Side-chain swaps in a nanobody modelled against a GIY-YIG domain-containing protein

The starting design is a 121-residue nanobody (VHH) that sits with its CDR3 extended along an edge strand of its target, a GIY-YIG domain-containing protein from the Bacteroidota/Chlorobiota group. All structures and outcomes here come from computed predictions of the interface, not from measurements. Numbering is sequential along each chain.

Target sequence: MENYYTYIIESLTSFRWYFGHTNDIERRLTEHNSGQNKATKNKGPWKLIFLKQFDGKLEANRFEIKLKKLRNKKYIRNEYSEYFLDVSYSGHSAARLSRPD

Starting nanobody: EVQLVESGGGLVQPGGSLRLSCAASGSIFGVDIEAWYRQAPGKGRELVAGITRDGTTYYADSVKGRFTISRDNAKNTLYLQMNSLRPEDTAVYYCAFFVFDASSLSEYEYWGQGTLVTVSS

In silico complex, binder last:
């Protein structure tokens, strides 16, 4: 049985989001960061911020489409907060970055 | 526990050069992005340059052509070569390592304490 994921990556330069689905999140993140995806090429580096697991590809794709249609970062952060990755910080504690909305 | 220690900051005249180093002590497995950030007085922290696992580099527009990020895996050290320095490059510079751990589905960020770069006559 193969796990599928809906994911969001955020650009460290522009803070724009890209939505996708995959059965191999590590490989897909590497592909985005190595410029192998036309939509994300040269807009990185990309950090994974959201991951929701599904049993199948169809469900992951449907959820990706649902998120894209919302077009509202604030709503997504509030409604689906449990799927945003926890971030563990080590070192200098003033790591919160200024972000445009 | 991993520690990042920056060095190489200092006072330099406009047009000068500095090379920053970030030594990582301890073991980090699977670093996805190694980056330099800077924070000028009264401003937010911004990405200056990044390098990914495969060696792809990224630069802020304000430093393209002047700064070069590089990595020495044998020394576990990240570098930032800064040429043609300008007063607006004055900031505290931080190195940061970003790790996605697939086994725990967690993000880890490791940050150094910073090194001050002052570009002034």
């Amino acid at each position: 049985m193969e796990n599928y994921y809906t994911y969001i990556i955020e650009s460290l330069t522009s803070f724009r989001w890209y939505f996708g689905h995959t059965n191999d999140i590590e490989r897909r993140l590497t592909e985005h960061n190595s410029g192998q995806n036309k939509a994300t090429k040269n807009k990185g580096p990309w950090k994974l911020i959201f991951l929701k697991q599904f049993d199948g590809k169809l469900e992951a794709n449907r959820f990706e489409i649902k998120l894209k249609k919302l077009r509202n970062k604030k709503y997504i952060r509030n409604e689906y907060s449990e799927y945003f990755l926890d971030v563990s910080y080590s070192g200098h504690s003033a790591a919160r970055l200024s972000r445009p909305d | 526990e991993v520690q990042l220690v920056e060095s190489g900051g200092g006072l330099v005249q406009p047009g000068g050069s500095l090379r920053l180093s970030c030594a990582a002590s301890g073991s980090i497995f699977g670093v996805d992005i190694e980056a330099w950030y800077r924070q000028a007085p009264g401003k937010g922290r911004e990405l200056v340059a990044g390098i990914t696992r495969d060696g792809t580099t990224y630069y802020a527009d304000s430093v393209k052509g002047r700064f070069t990020i590089s990595r020495d895996n044998a020394k576990n050290t990240l570098y930032l070569q800064m040429n043609s320095l300008r007063p607006e490059d004055t900031a505290v510079y931080y190195c940061a390592f970003f790790v996605f751990d697939a086994s725990s589905l967690s993000e880890y960020e490791y940050w150094g304490q910073g090194t001050l770069v002052t570009v002034s006559s």

Binder E107, E109 and W111 pair backbone to backbone with target D86, S88 and S90, and E109 forms a salt bridge with target K47. Binder F100 lies against target I25, L29, L48 and L85. Nearby, binder I33 covers target L12 and P45, while CDR2 meets target N33, S34, G44 and P45. Each mutant is built on the parent sequence, meaning the best design so far, and compared with it.

(1) Should the binder carry Y58L, its predicted affinity for the target falls. In CDR2, Y58 hydrogen-bonds to the backbone of target N33 and rests on G44 and P45. Leucine keeps that packing and adds target N42, but has no hydroxyl, so the lost hydrogen bond is a likely cause.

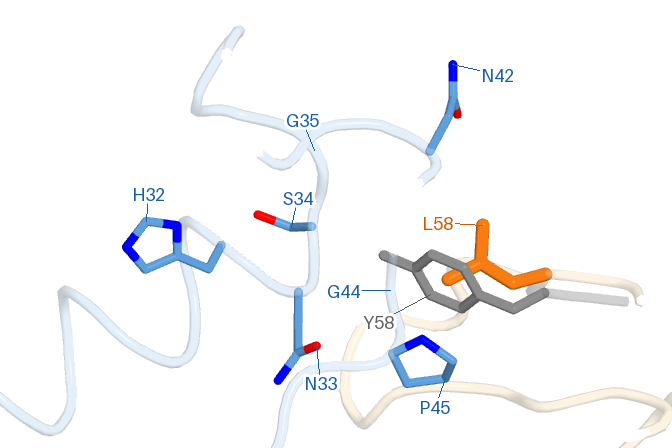
Y58L near target N33, N42, G44 and P45, with the old side chain gray, the new one orange and target residues blue. Throughout, dashed lines are the polar contacts of just the one model drawn; the description keeps to bonds found in a majority of the models.

(2) Scoring Y58V with Y108L suggests much poorer binding. The short valine retains only target P45, and in CDR3 the leucine gives up the contact Y108 makes with target S88. Both swaps shrink the interface, and their shares cannot be separated.

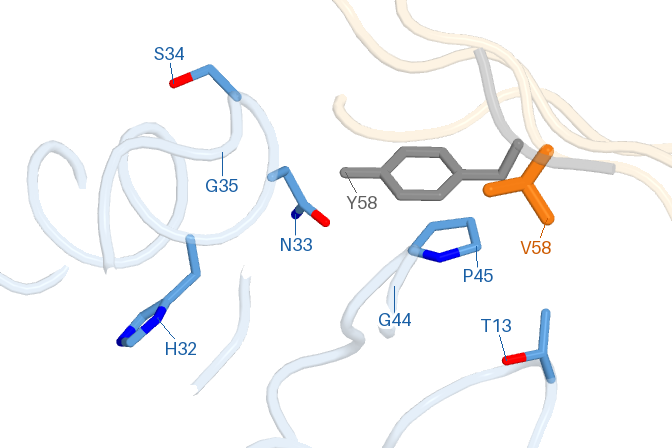
Y58V near target N33, G44 and P45.

(3) Applied to the parent sequence, T52R with Y110R is predicted to strongly disfavor binding. T52 in CDR2 normally touches target N33, and Y110 in CDR3 touches target S90. With long, charged arginines at both sites the complex cannot be modelled reliably, so no new contacts explain the result.

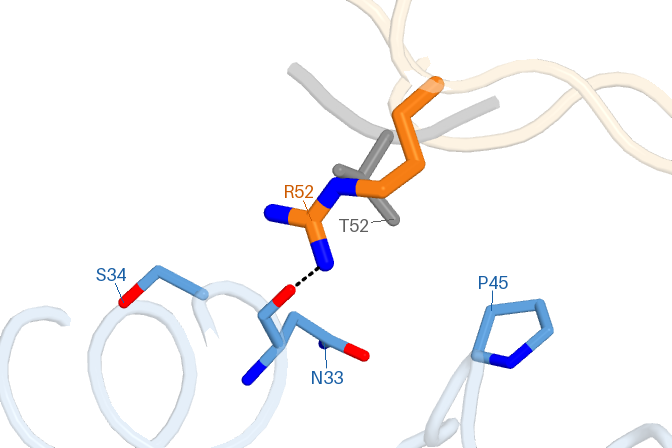
T52R near target N33, S34 and P45.

(4) Relative to the parent sequence, Y58N with Y110H makes the modelled interaction far weaker. The swaps replace the tyrosines facing target N33 and S90, and the binder's placement is again uncertain. Losing Y58 is a plausible contributor, given mutant 1.

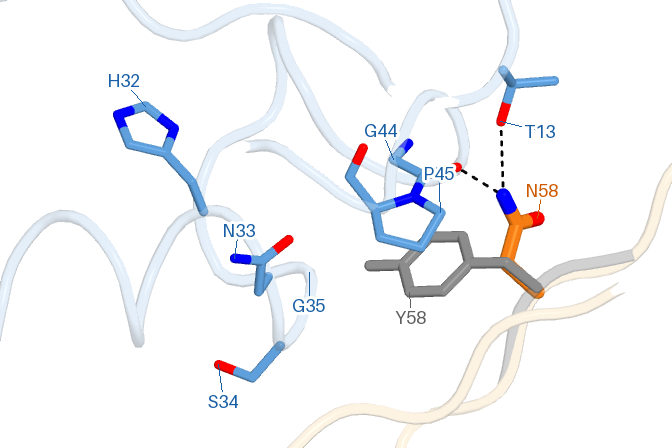
Y58N near target N33, G44 and P45.

(5) Under F98Y and E107R, both in CDR3, predicted affinity hardly moves. Y98 covers target L12 and K47 as phenylalanine does. R107 leaves target K47 and V87 and hydrogen-bonds to the L48 backbone. Its own backbone stays paired with target D86 and S88, which may explain why reversing the charge is tolerated.

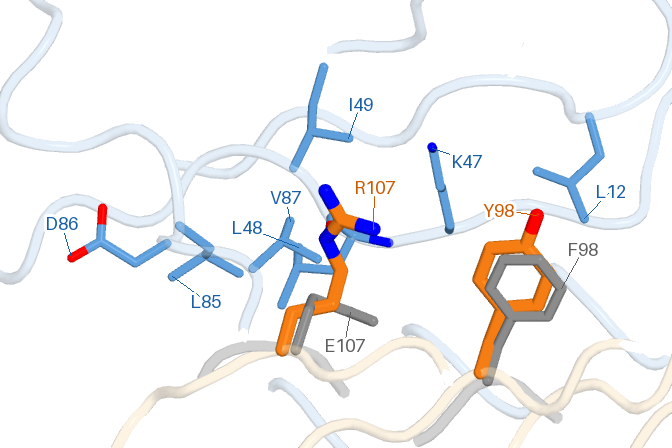
E107R and F98Y near target L12, K47, L48 and D86.

(6) Should the binder carry L105R, its affinity is expected to rise. L105 in CDR3 lies on target L51, whereas arginine reaches a hydrogen bond with target Q53. That polar contact probably accounts for the gain, which comes even as binder E107 loses touch with target L85. This mutant becomes the parent sequence.

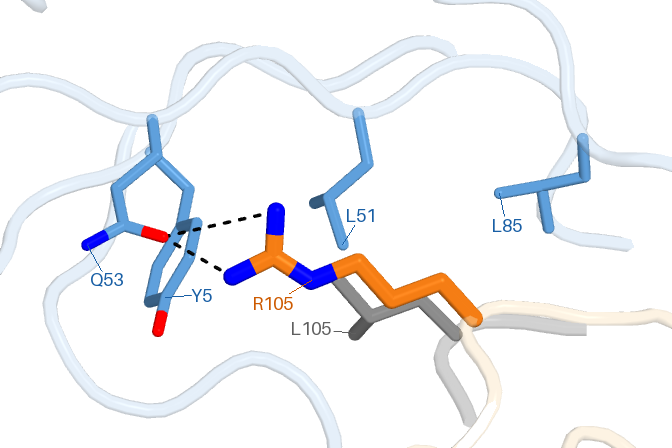
L105R near target Y5, L51 and Q53.

(7) Scoring E109S with Y110F suggests poorer binding. S109 preserves the backbone pairing but loses the salt bridge to target K47 and the packing on V87 and Y89. Binder F98 also slips off target L12 and K47. Since F110 still contacts target S90, position 109 is the likelier cause, though it is not tested alone here.

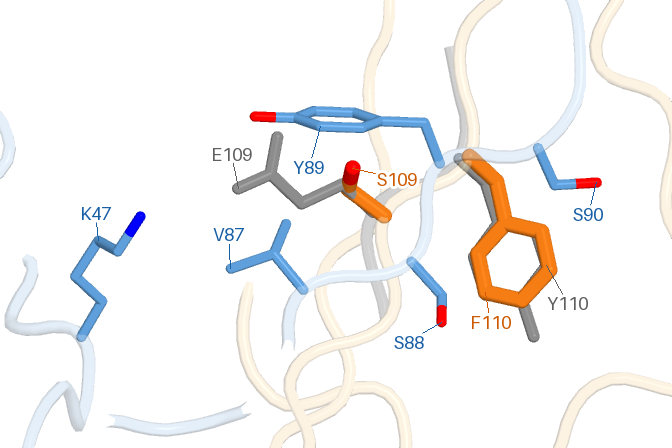
E109S and Y110F near target K47, V87, Y89 and S90.

(8) Applied to the parent sequence, F98H with Y110T is about neutral for predicted binding. H98 keeps target L12 but releases K47, and binder I33 loses its L12 contact. T110 exchanges packing on target S90 for a hydrogen bond. The effects may be small or may cancel.

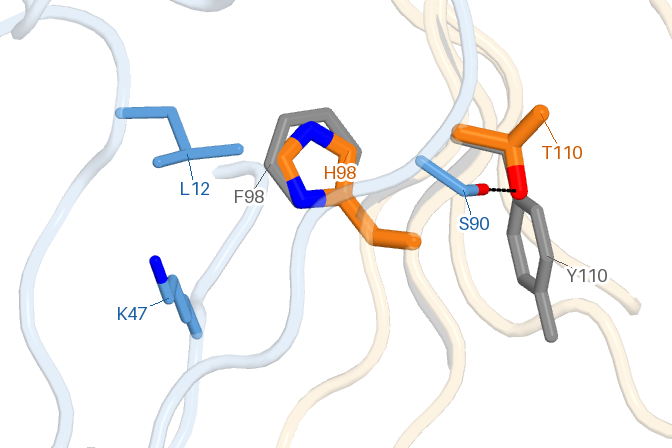
F98H and Y110T near target L12, K47 and S90.

(9) Relative to the parent sequence, E109D makes the modelled interaction neither stronger nor weaker. The shorter acid no longer touches target V87, but keeps the K47 salt bridge, the Y89 contact and the backbone pairing. Alongside mutant 7, this suggests that charge matters more than length here.

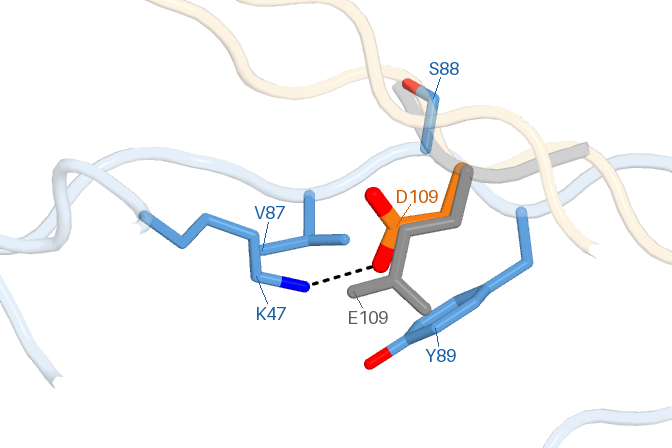
E109D near target K47, V87 and Y89.

(10) Under D32L and T52Q, predicted affinity drops sharply. Position 32 in CDR1 only grazes target L29 with either side chain. Q52 adds a hydrogen bond to the target N33 backbone, and binder E107 gains a salt bridge to target K47, while binder I33 loses target L12. These contacts do not explain so large a fall.

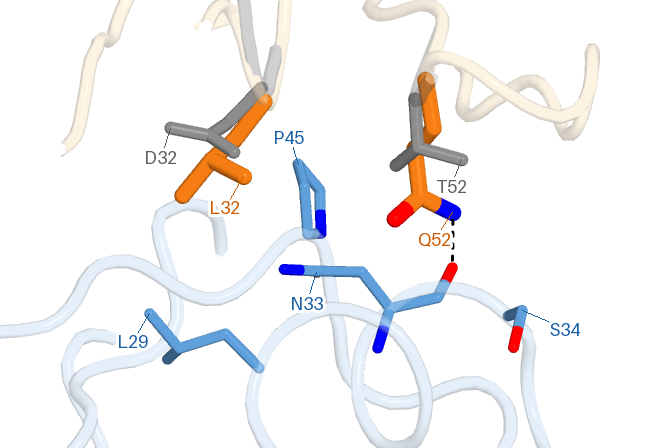
T52Q and D32L near target L29 and N33.

(11) Should the binder carry E107R and Y108F, its predicted affinity holds steady. R107 brings a positive charge close to target K47, perhaps offset by its hydrogen bond to the L48 backbone. F108 rests on target S88 as tyrosine does, so that hydroxyl appears dispensable.

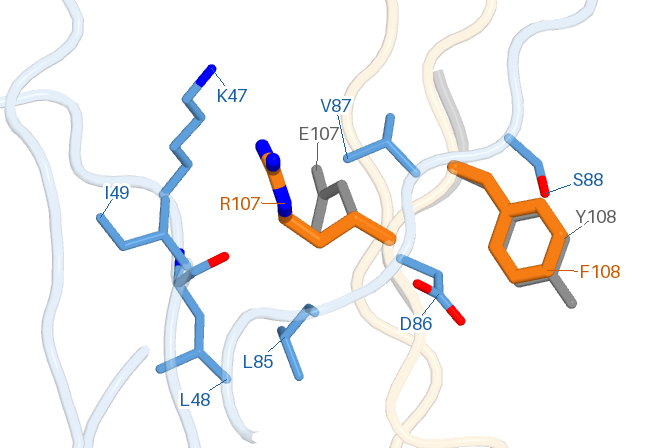
E107R and Y108F near target K47, L48 and S88.

(12) Scoring T52V with S106R suggests better binding. Valine, similar in shape to threonine, keeps the contact with target N33. In CDR3, S106 scarcely reaches target D86, but arginine forms a salt bridge with it and hydrogen-bonds to S88. These bonds are a plausible source of the gain, although the swaps arrive together. Both enter the parent sequence.

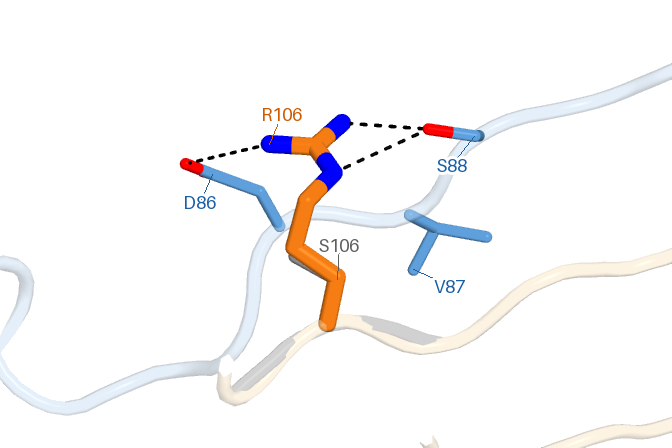
S106R near target D86, V87 and S88.

(13) Applied to the parent sequence, I33F is predicted to strongly disfavor binding. Phenylalanine touches target L12 and P45 just as isoleucine does, but neighboring contacts disappear: binder D54 with target S34, binder Y58 with target N42, and binder F98 with target L12. The larger ring may wedge this part of the interface apart.

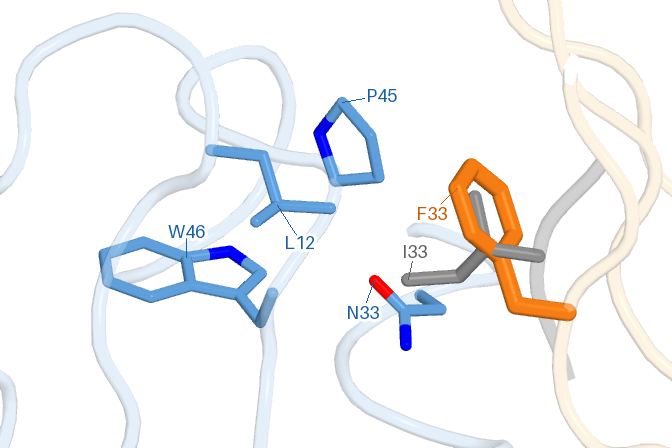
I33F near target L12, N33 and P45.

(14) Relative to the parent sequence, Y110N leaves the modelled interaction about as strong. Asparagine hydrogen-bonds to target S90 where tyrosine leans on it, echoing the threonine of mutant 8. An aromatic ring seems unnecessary here.

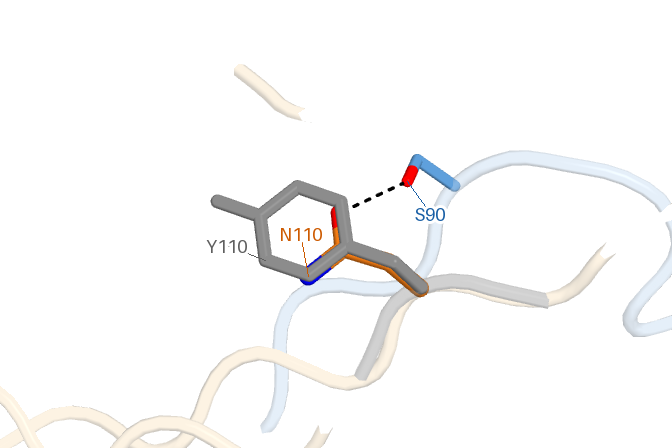
Y110N beside target S90.

(15) Under E107R and Y108F, now in a parent sequence containing V52 and R106, predicted affinity stays level. R107 again sits near the like charge of target K47, bonds to the L48 backbone and preserves the strand pairing. F108 remains on target S88.

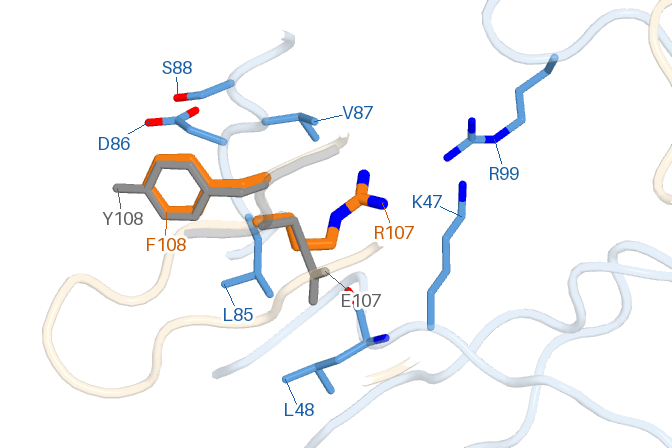
E107R and Y108F near target K47, L48, D86 and S88.

(16) Should the binder carry V52T and E107Q, its affinity is expected to hold steady. T52 touches target N33 as valine does. Q107 keeps the contacts of glutamate and adds a hydrogen bond to the target L48 backbone. Restoring threonine without evident cost points toward R106 as the useful swap in mutant 12, unless Q107 masks a loss.

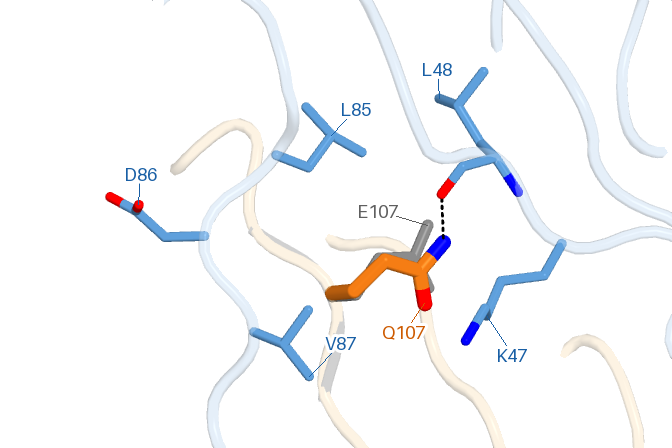
E107Q near target K47, L48, L85 and V87.

(17) Scoring A102L with R105L suggests essentially unchanged binding. In this parent sequence, R105 hydrogen-bonds to target Y5 and Q53 and lies on L51, whereas leucine only brushes the surface. L102, also in CDR3, adds target I25 to alanine's contact with E26. Given mutant 6, the extra packing may compensate for the lost arginine.

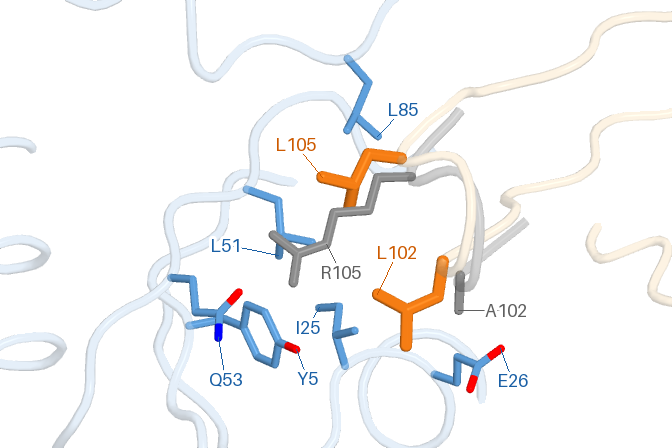
R105L and A102L near target Y5, I25, E26 and Q53.

(18) Applied to the parent sequence, V52S with F98Q disfavors binding in the prediction. S52 gains a hydrogen bond to the target N33 backbone. However, Q98 and binder I33 both lose target L12, and binder Y58 loses target N42. Reduced cover of the hydrophobic L12 may contribute, but neither swap is isolated.

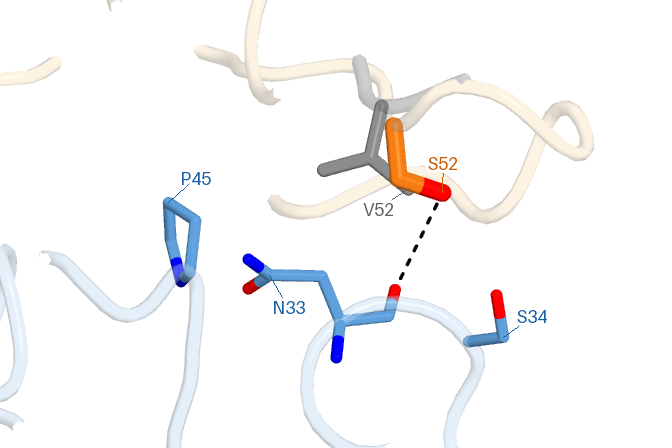
V52S near target N33, S34 and P45.

The best design overall is mutant 12, which carries T52V, L105R and S106R. It has a confidently modelled interface and is predicted to bind better than the starting design.

Final nanobody: EVQLVESGGGLVQPGGSLRLSCAASGSIFGVDIEAWYRQAPGKGRELVAGIVRDGTTYYADSVKGRFTISRDNAKNTLYLQMNSLRPEDTAVYYCAFFVFDASSRREYEYWGQGTLVTVSS

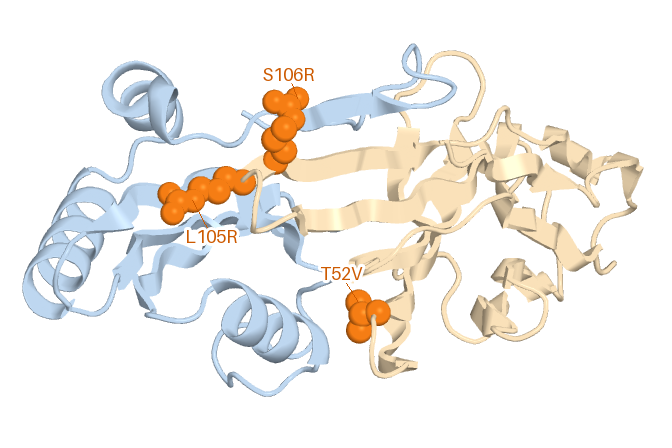
The whole final complex, with the target pale blue, the binder pale orange and the side chains that differ from the start shown as orange spheres.

The predictions favor a binder whose CDR3 backbone pairs with target D86, S88 and S90, with an acid at position 109, glutamate or aspartate, facing target K47. They favor arginine at 105, reaching target Y5 and Q53, and probably at 106, opposite target D86. Around target L12, N33 and P45, they favor isoleucine over phenylalanine at binder position 33, tyrosine at 58, a compact valine or threonine at 52 and, less certainly, a ring at 98. Binder F100 covers a hydrophobic patch but is never varied, so its importance is untested.

There is more latitude at binder position 107, which accepts glutamate, glutamine or arginine, at 108, which accepts tyrosine or phenylalanine, and at 110, which accepts tyrosine, asparagine or threonine. The clearest swaps to avoid are added bulk at 33 and removal of the tyrosine at 58. Long side chains at 52 and loss of the acid at 109 also accompany poorer predicted binding, though only in paired swaps.